Side-chain edits in a minibinder against the bacterial UPF0235 protein GX595_14800

An arginine on a target loop, directly after a proline, was the most distinctive residue of the site. Around it lay a second loop with two consecutive prolines and several more basic side chains. The target was the bacterial UPF0235 protein GX595_14800, possibly a single domain of it, and the binder was a helical minibinder of 85 residues. All structures and outcomes here came from a prediction model, and none was measured in a laboratory.

Target sequence: MAVHAEGTVLCLRLQPRARQTAVVGMVGERLKIAVQAPPVDGKANAELCRFLAEKAGVPRSAVCILQGETGRDKRVLVRGCDPATLRRHLGV

Starting binder sequence: SNEEEAENLSDAQLYRNWMMLIDIFLPYVRYKVFNEGMTFEEIKDEVGEMFEEEKRKNPAYKRFTRKNVVMQIEWIVEDELEAAQ

Predicted complex (target, then binder):
């Protein structure tokens, strides 16, 4: 996790085939997240952002993908939530 | 119609169909990678062809694309190879 002027930047890796959307753990410095969504019409990205917004206690619009829109590894900005708070809510 | 029903699936139903589709391929892919020592790159086109055939047979898979299916299976293989180390 990294501090951003407006919140926290997460470096993530997606895990396919989730039974539920959840934090799986860490892979190196990336937070591995399993996402319960099919790879259709951006549904996986939408579910990821919904999950992060819920955990951070921020509106969905405060979460945006900065890099890796179509890739496994992503950088995601969570505005309005500091790294320590977000780490605590994600259980990391 | 079956096509209309496939396009109107809920996200939960769509995800269940996705899970079923992946279960068709994983036994074969695992055998090729772990028992025969092939890389996913070596079987990637074959997996794509298998997907296209399944998609022709079953409208439940209509909204999935070859690119995304193959990519997701590749990610599963990557995870399983990492876990085996």
């Amino acid at each position: 996790m990294a501090v951003h002027a407006e919140g926290t930047v997460l470096c993530l890796r997606l895990q396919p085939r989730a039974r539920q959307t959840a934090v799986v753990g860490m892979v190196g410095e990336r937070l591995k997240i399993a996402v319960q969504a099919p790879p259709v019409d951006g549904k996986a990205n939408a579910e990821l952002c919904r999950f992060l917004a819920e955990k951070a206690g921020v509106p969905r619009s405060a979460v945006c993908i900065l890099q890796g829109e179509t890739g496994r590894d992503k950088r995601v900005l969570v505005r309005g939530c500091d790294p320590a708070t977000l780490r605590r809510h994600l259980g990391v | 119609s079956n096509e209309e029903e496939a396009e109107n699936l809920s996200d939960a139903q769509l995800y269940r169909n996705w899970m079923m589709l992946i279960d068709i391929f994983l036994p074969y892919v695992r055998y090729k990678v772990f028992n025969e020592g092939m890389t996913f790159e070596e079987i990637k086109d074959e997996v794509g062809e298998m997907f296209e055939e399944e998609k022709r047979k079953n409208p439940a898979y209509k909204r999935f694309t070859r690119k995304n299916v193959v990519m997701q299976i590749e990610w599963i293989v990557e995870d399983e190879l990492e876990a085996a180390q």

The binder initially met the target through helix 1, helix 3 and a loop. Its Leu14, Tyr15 and Trp18 lay against the target stretch from Gln36 to Val40, its Met19, Ile22, Asp23 and Leu26 gathered around target Arg17, and acidic residues on helix 3 faced target Arg13, Lys32 and Arg72. Each trial edited the running best, which was replaced only by a variant that scored above it.

Trial 1 combined L14R, R63Q and E78N, and predicted binding was weaker. Binder Leu14 had rested against target Pro38, Val40 and Lys43, while binder Arg63 and Glu78 had formed salt bridges with target Asp41 and Arg72, respectively. The binder adopted another pose, with its Arg14 and Gln63 near target Leu66 and its Asn78 without a lasting partner. No single edit could be blamed.

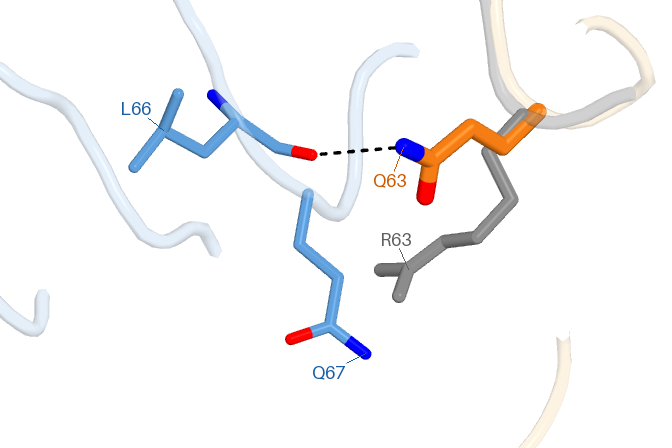
R63Q near target Leu66 and Gln67, with the old binder laid onto the new pose; in close-ups the old side chain is gray, the new one orange and the target's residues blue. In every panel, a dashed line is a polar contact in that particular model; the text counts only contacts that most of the models share.

Trial 2 introduced Y15S, D23S and F64W and scored about level with the running best, which was kept. Binder Tyr15 had hydrogen-bonded to the backbone of target Ala18, binder Asp23 had paired with target Arg17, and binder Phe64 had covered target Val40. Now Ser15 and Trp64 met target Ala5 and Leu66, and Ser23 was unengaged. Because the pose had changed, the tie did not show that the original contacts were dispensable.

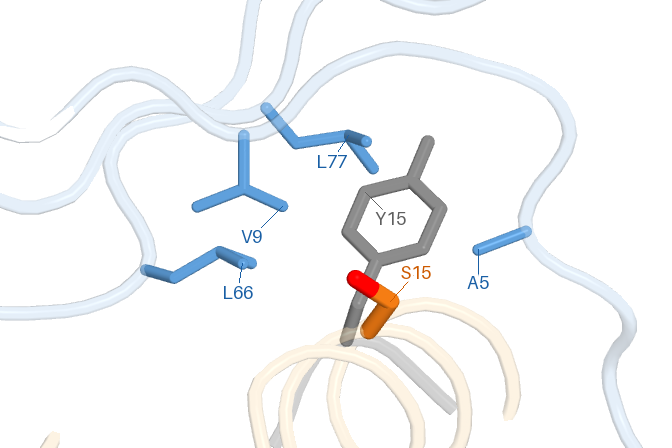
Y15S with target Ala5, Val9, Leu66 and Leu77, the old binder laid onto the new pose.

In trial 3, R63I alone made predicted binding far weaker. The arginine in the binder's loop had lain against target Val40 and paired with Asp41, despite the like charge of nearby Lys43. With isoleucine, the model could not place the binder reliably. A branched hydrophobic residue probably suited this charged spot poorly.

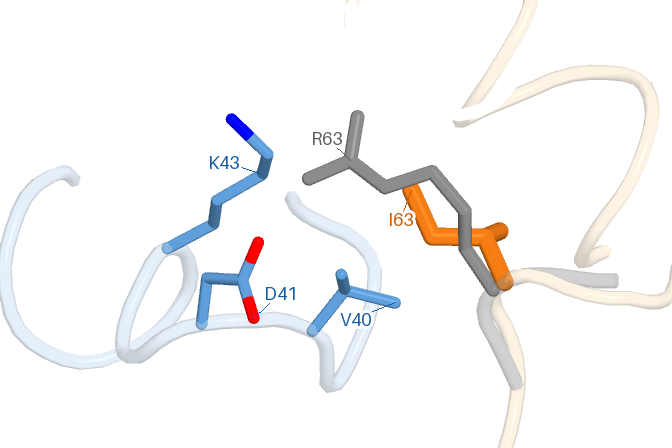
R63I with target Val40, Asp41 and Lys43, the variant laid onto the earlier design's pose.

Trial 4 made D11A, Y15F and M19L, a set the calculation strongly disfavored. The edits removed the carboxylate that paired with target Lys43 and the hydroxyl available to target Ala18, and reshaped a side chain beside target Arg17. No dependable placement emerged, and the three effects could not be separated.

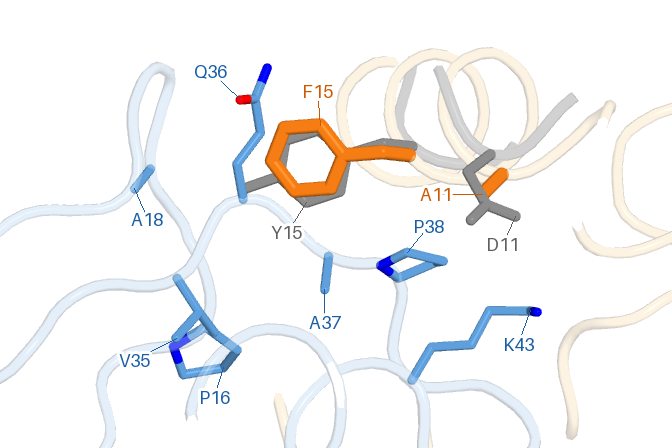
Y15F and D11A with target residues including Ala18, Gln36, Pro38 and Lys43.

With E78F in trial 5, the modelled interface deteriorated. On helix 3, the phenylalanine still touched target Arg72 but could not form the glutamate's salt bridge. Binder Glu82 picked up a bridge to that arginine, while binder Arg63 left target Val40. Charge pairing seemed to serve position 78 better than aromatic contact.

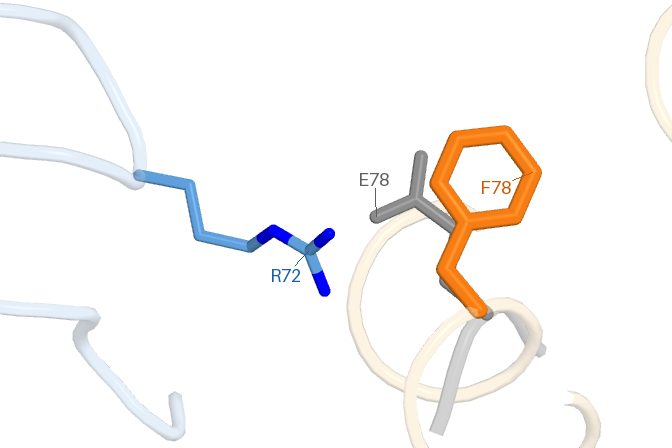
E78F beside target Arg72.

Trial 6, comprising D11N, Y15F and D23N, scored below the running best. Helix 1 lost the charges that had paired with target Lys43 and Arg17, along with the tyrosine hydroxyl. The binder moved, bringing its Asn11 to target Val9 and Arg75 and its Phe15 to target His4, Glu6, Gly7 and Leu77. Together, these polar groups may have helped specify the original pose.

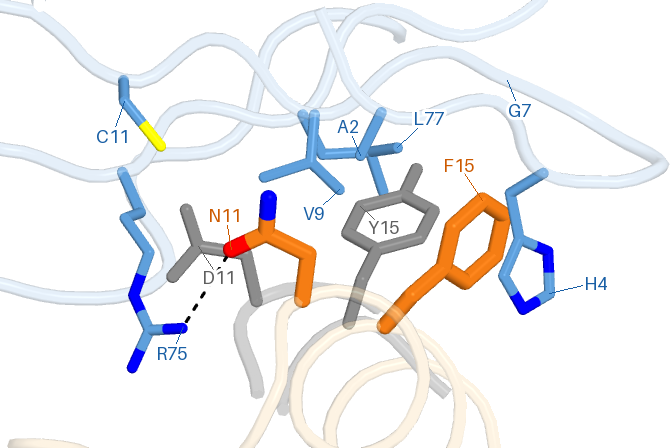
Y15F and D11N with target His4, Val9, Arg75 and Leu77, the old binder laid onto the new pose.

The single edit of trial 7, I22R, left predicted binding essentially unchanged and was not retained. A hydrophobic contact with target Arg17 became a pairing of like charges, and binder Met19 and Asp23 also lost that residue. New contacts from binder Phe64 and Val69 to target Pro39, and from binder Asn68 to target Asp41, may have compensated.

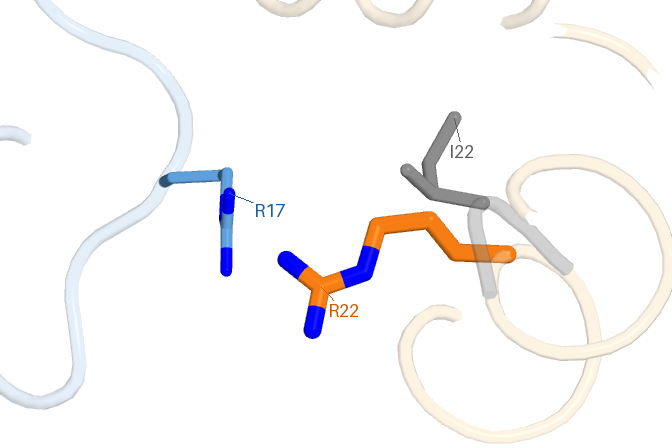
I22R beside target Arg17.

Trial 8 tested E82V, and the modelled interaction got weaker. The glutamate, near the end of helix 3, had formed a salt bridge with target Arg13, whereas valine made no persistent contact. Even this peripheral charge pair appeared to contribute.

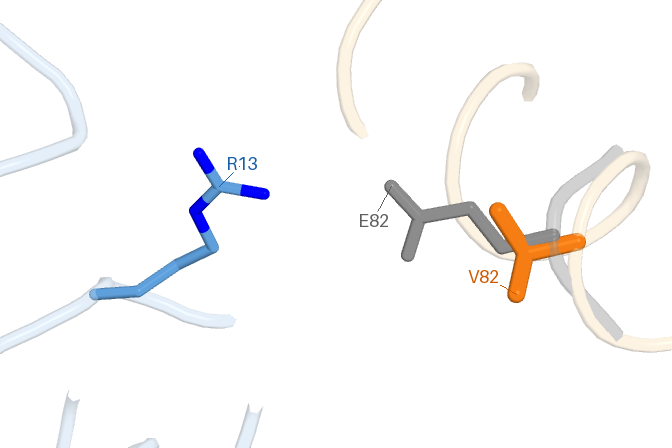
E82V with target Arg13.

Y15V, D23Q and R63K, in trial 9, were neither favored nor disfavored, so the running best stood. The binder again changed pose. Its Val15 lay against target Glu6 and Leu77, far along the chain from the tyrosine's partners, its Gln23 replaced the Arg17 salt bridge with nothing steady, and its Lys63 only grazed target Gln67. The tie therefore said little about the original site.

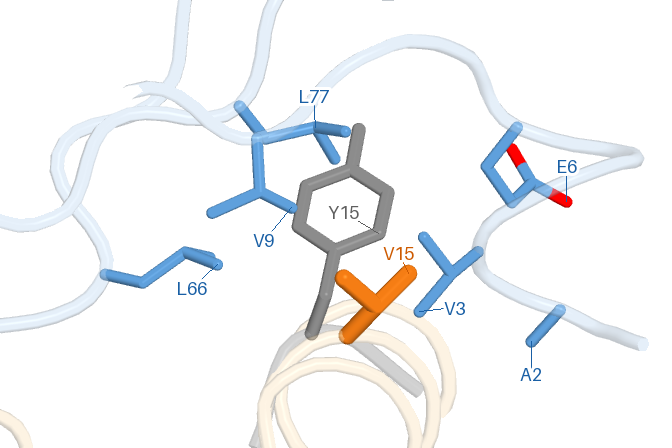
Y15V with target Glu6, Val9, Leu66 and Leu77, the old binder laid onto the new pose.

Trial 10 made Q72Y, and predicted binding was stronger. The glutamine on helix 3 had touched only target Pro39, while the tyrosine reached both Pro16 and Pro39. Aromatic rings sit well against proline, and spanning the two target loops plausibly explained the gain. Binder Phe64 also reached target Pro39 and binder Glu82 paired with target Lys32, although binder Asp23 and Leu26 let go of target Arg17. Q72Y was carried forward.

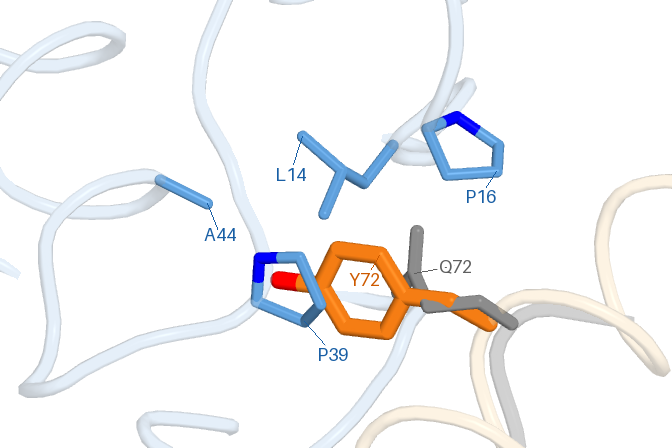
Q72Y with target Leu14, Pro16, Pro39 and Ala44.

Trial 11 applied L14Q, W18L and Y72F, and the modelled interface deteriorated sharply. All three original binder residues had contacted target prolines. In the changed pose, Gln14 merely brushed target Leu66 and Gln67, while Leu18 and Phe72 lay by target Cys64. Loss of hydrophobic cover over the prolines was a likely cause, but the role of the tyrosine hydroxyl was not isolated.

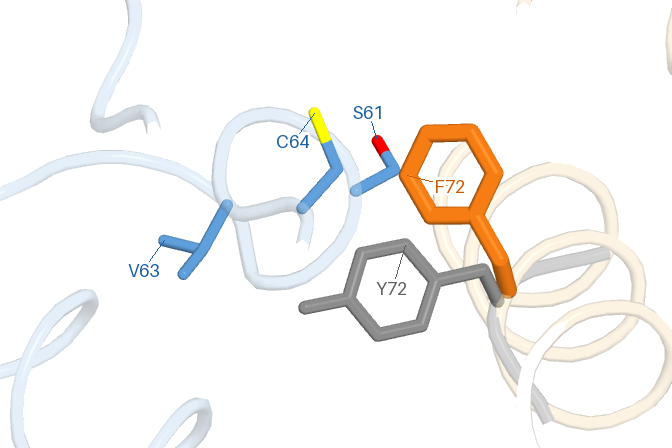
Y72F with target Ser61, Val63 and Cys64, the old binder laid onto the new pose.

Trial 12 brought together F34R, R63K and I73F and scored above the running best. Binder positions 34 and 73 had no steady target contact before or after, and Lys63 only skimmed target Val40 and Asp41, giving up the arginine's salt bridge. Elsewhere, binder Asp23 and Leu26 regained target Arg17, and binder Asn68 hydrogen-bonded to the backbone of target Pro39, while binder Ile22 left Arg17. The edited residues' own contacts did not explain the gain. All three edits were carried forward.

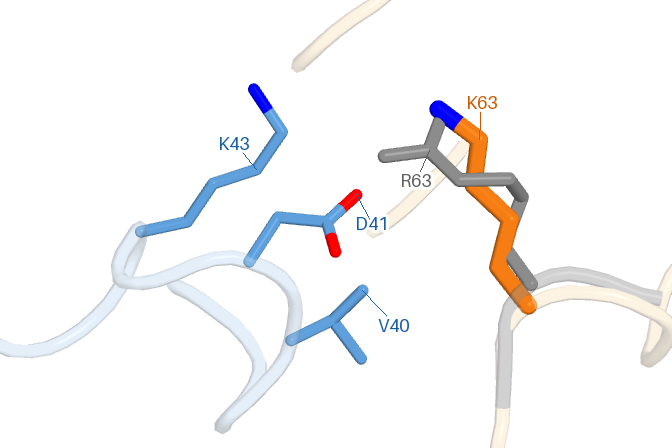
R63K with target Val40, Asp41 and Lys43.

After D23A in trial 13, predicted binding was weaker. Alanine could not keep the salt bridge to target Arg17, and binder Leu26 lost that residue too. Hydrogen bonds from binder Asn68 and Tyr72 to the target backbone also disappeared, though binder Trp18 gained one to target Pro16. The aspartate may have steadied this arrangement, even if earlier designs had tolerated losing its bridge.

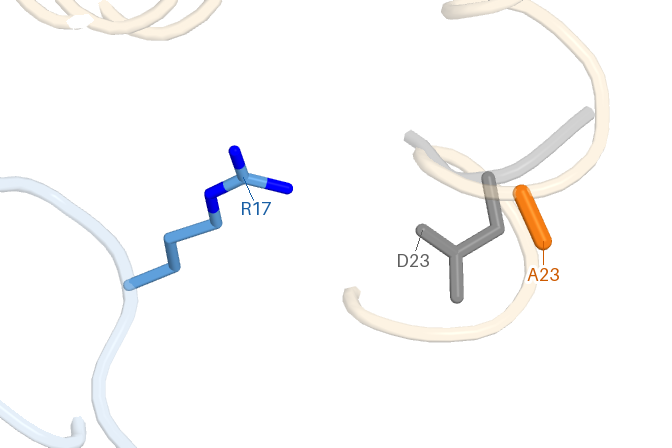
D23A with target Arg17.

The edits of trial 14 were W18M, R34F and I76T, and the modelled interaction got much weaker. Binder Met18 still touched target Pro38 and Pro39, but without tryptophan's broad ring. Binder Thr76 kept only faint contact with target Pro16 and Arg17, which isoleucine had lain against, and position 34 stayed out of contact. Thinner packing at the prolines was a plausible cause, although reverting position 34 may also have mattered.

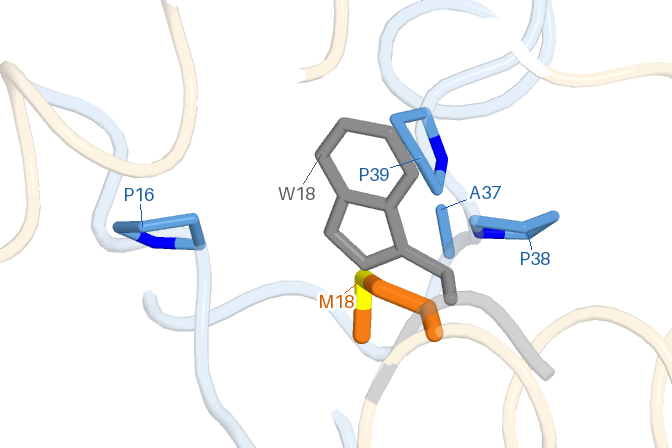
W18M with target Pro16, Ala37, Pro38 and Pro39.

Trial 15 introduced Y72D, W75D and D79E and scored far below the running best. Binder Asp72 paired with target Arg17 but lost Pro39. Binder Trp75 had covered target Leu14, Pro16 and Arg72, whereas Asp75 formed salt bridges with target Arg13, Arg17, Lys32 and Arg72. Binder Glu79 kept target Lys32 and exchanged Arg72 for Arg17. The added charge pairs apparently could not replace the aromatic surfaces, perhaps because charged groups are costly to strip of water.

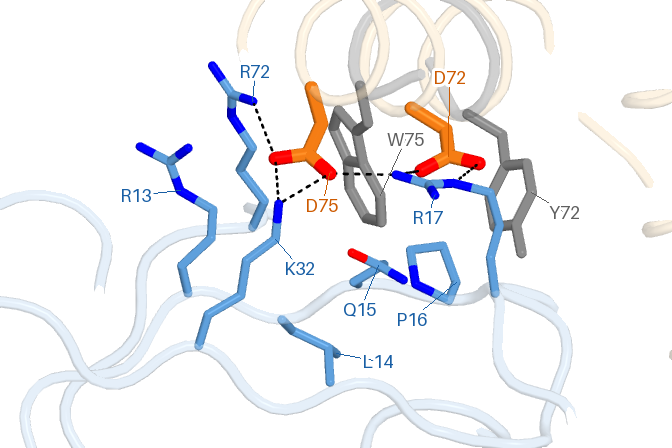
W75D and Y72D with target Arg13, Leu14, Pro16, Arg17, Lys32 and Arg72.

W18F, E54L and K63R made up trial 16 and were disfavored by the calculation. Binder Phe18 kept target Pro38 and Pro39 with a smaller ring, Arg63 restored the bridge to target Asp41, and position 54 on helix 2 remained away from the target. Binder Met19, Asp23 and Leu26 all lost target Arg17.

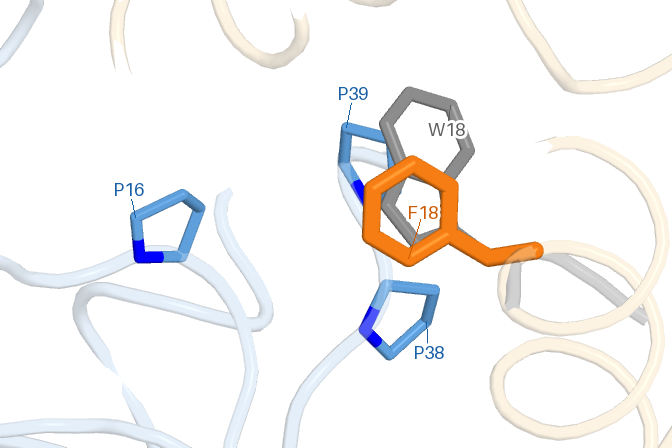
W18F with target Pro16, Pro38 and Pro39.

Trial 17 tested K63R by itself, and predicted binding hardly changed, so lysine stayed. The arginine recovered the salt bridge with target Asp41 but also sat near the like charge of target Lys43, and these effects may have cancelled. This suggested that W18F or E54L lay behind the loss in trial 16, and that F34R or I73F lay behind the gain in trial 12.

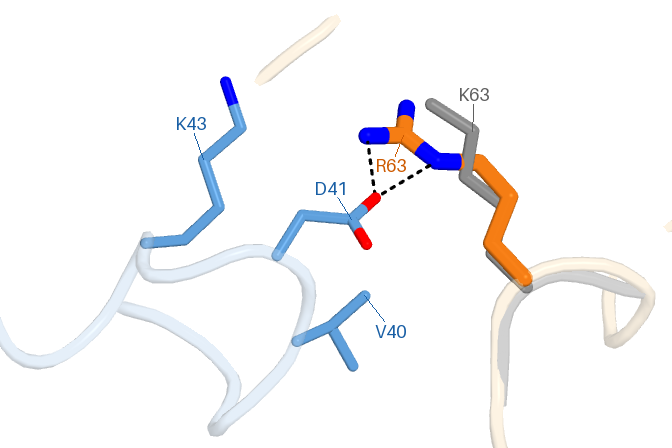
K63R with target Val40, Asp41 and Lys43.

In trial 18, M19Y, Y72M and E82D made the modelled interface deteriorate greatly. Binder Tyr19 kept target Arg17, reached Arg19 and hydrogen-bonded to the backbone of Ala18. Binder Met72 touched target Pro16, Pro38 and Pro39 but lacked the tyrosine's ring and its hydrogen bond to the backbone of target Arg17. The shorter Asp82 no longer paired with target Arg13, a loss that echoed E82V.

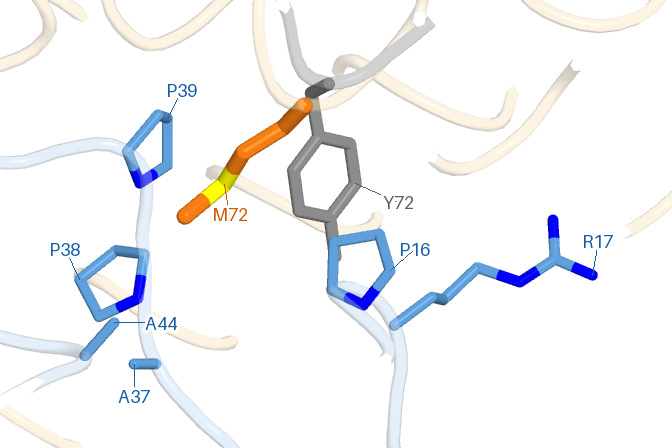
Y72M with target Pro16, Arg17, Pro38 and Pro39.

Trial 19 combined W18M, N68Q and Y72H, and predicted binding was far weaker. Binder Trp18, Asn68 and Tyr72 had all contacted target Pro39, and the latter two had hydrogen-bonded to the target backbone. Changing them together left the binder without a trustworthy position, consistent with the importance of this cluster.

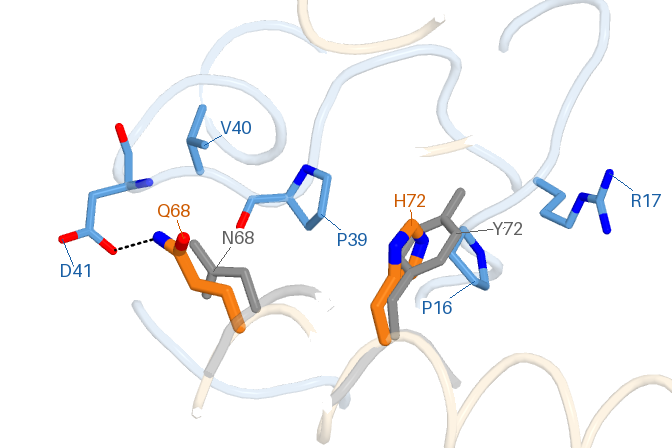
Y72H and N68Q with target Pro16, Arg17, Pro39, Val40 and Asp41.

The best design overall came from trial 12 and carried F34R, R63K, Q72Y and I73F. It scored far above the starting design, and its interface was predicted with confidence.

Final binder sequence: SNEEEAENLSDAQLYRNWMMLIDIFLPYVRYKVRNEGMTFEEIKDEVGEMFEEEKRKNPAYKKFTRKNVVMYFEWIVEDELEAAQ

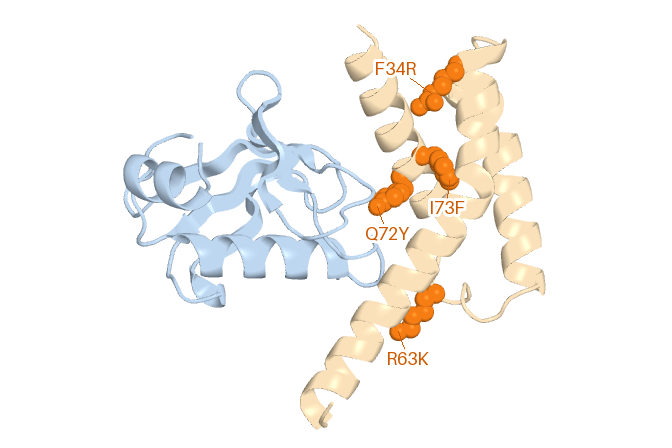
The whole final complex, with the target pale blue, the binder pale orange and the side chains that differ from the start as orange spheres.

The predictions favored a binder that covered target Pro16, Pro38 and Pro39 with large aromatic and hydrophobic side chains. Tyrosine at binder position 72 had the clearest support, as the only edit favored on its own. Binder Leu14, Tyr15, Trp18, Trp75 and Ile76 completed this surface, with Tyr15, Asn68 and Tyr72 hydrogen-bonding to the target backbone. Apart from Tyr72, these residues were edited only in combinations, so their individual importance was less certain.

Around that surface, the calculation favored acidic residues facing the target's basic ones: binder Asp23 at target Arg17, Glu78 at Arg72 and Glu82 at Arg13, each supported by a single edit. Binder Asp11 and Asp79 added bridges to target Lys43 and Lys32. Position 63 accepted lysine or arginine about equally. The predictions argued against isoleucine at that position, against replacing the rim's acids with hydrophobic residues, and against sets of edits that shrank the proline-covering side chains or traded them for charges.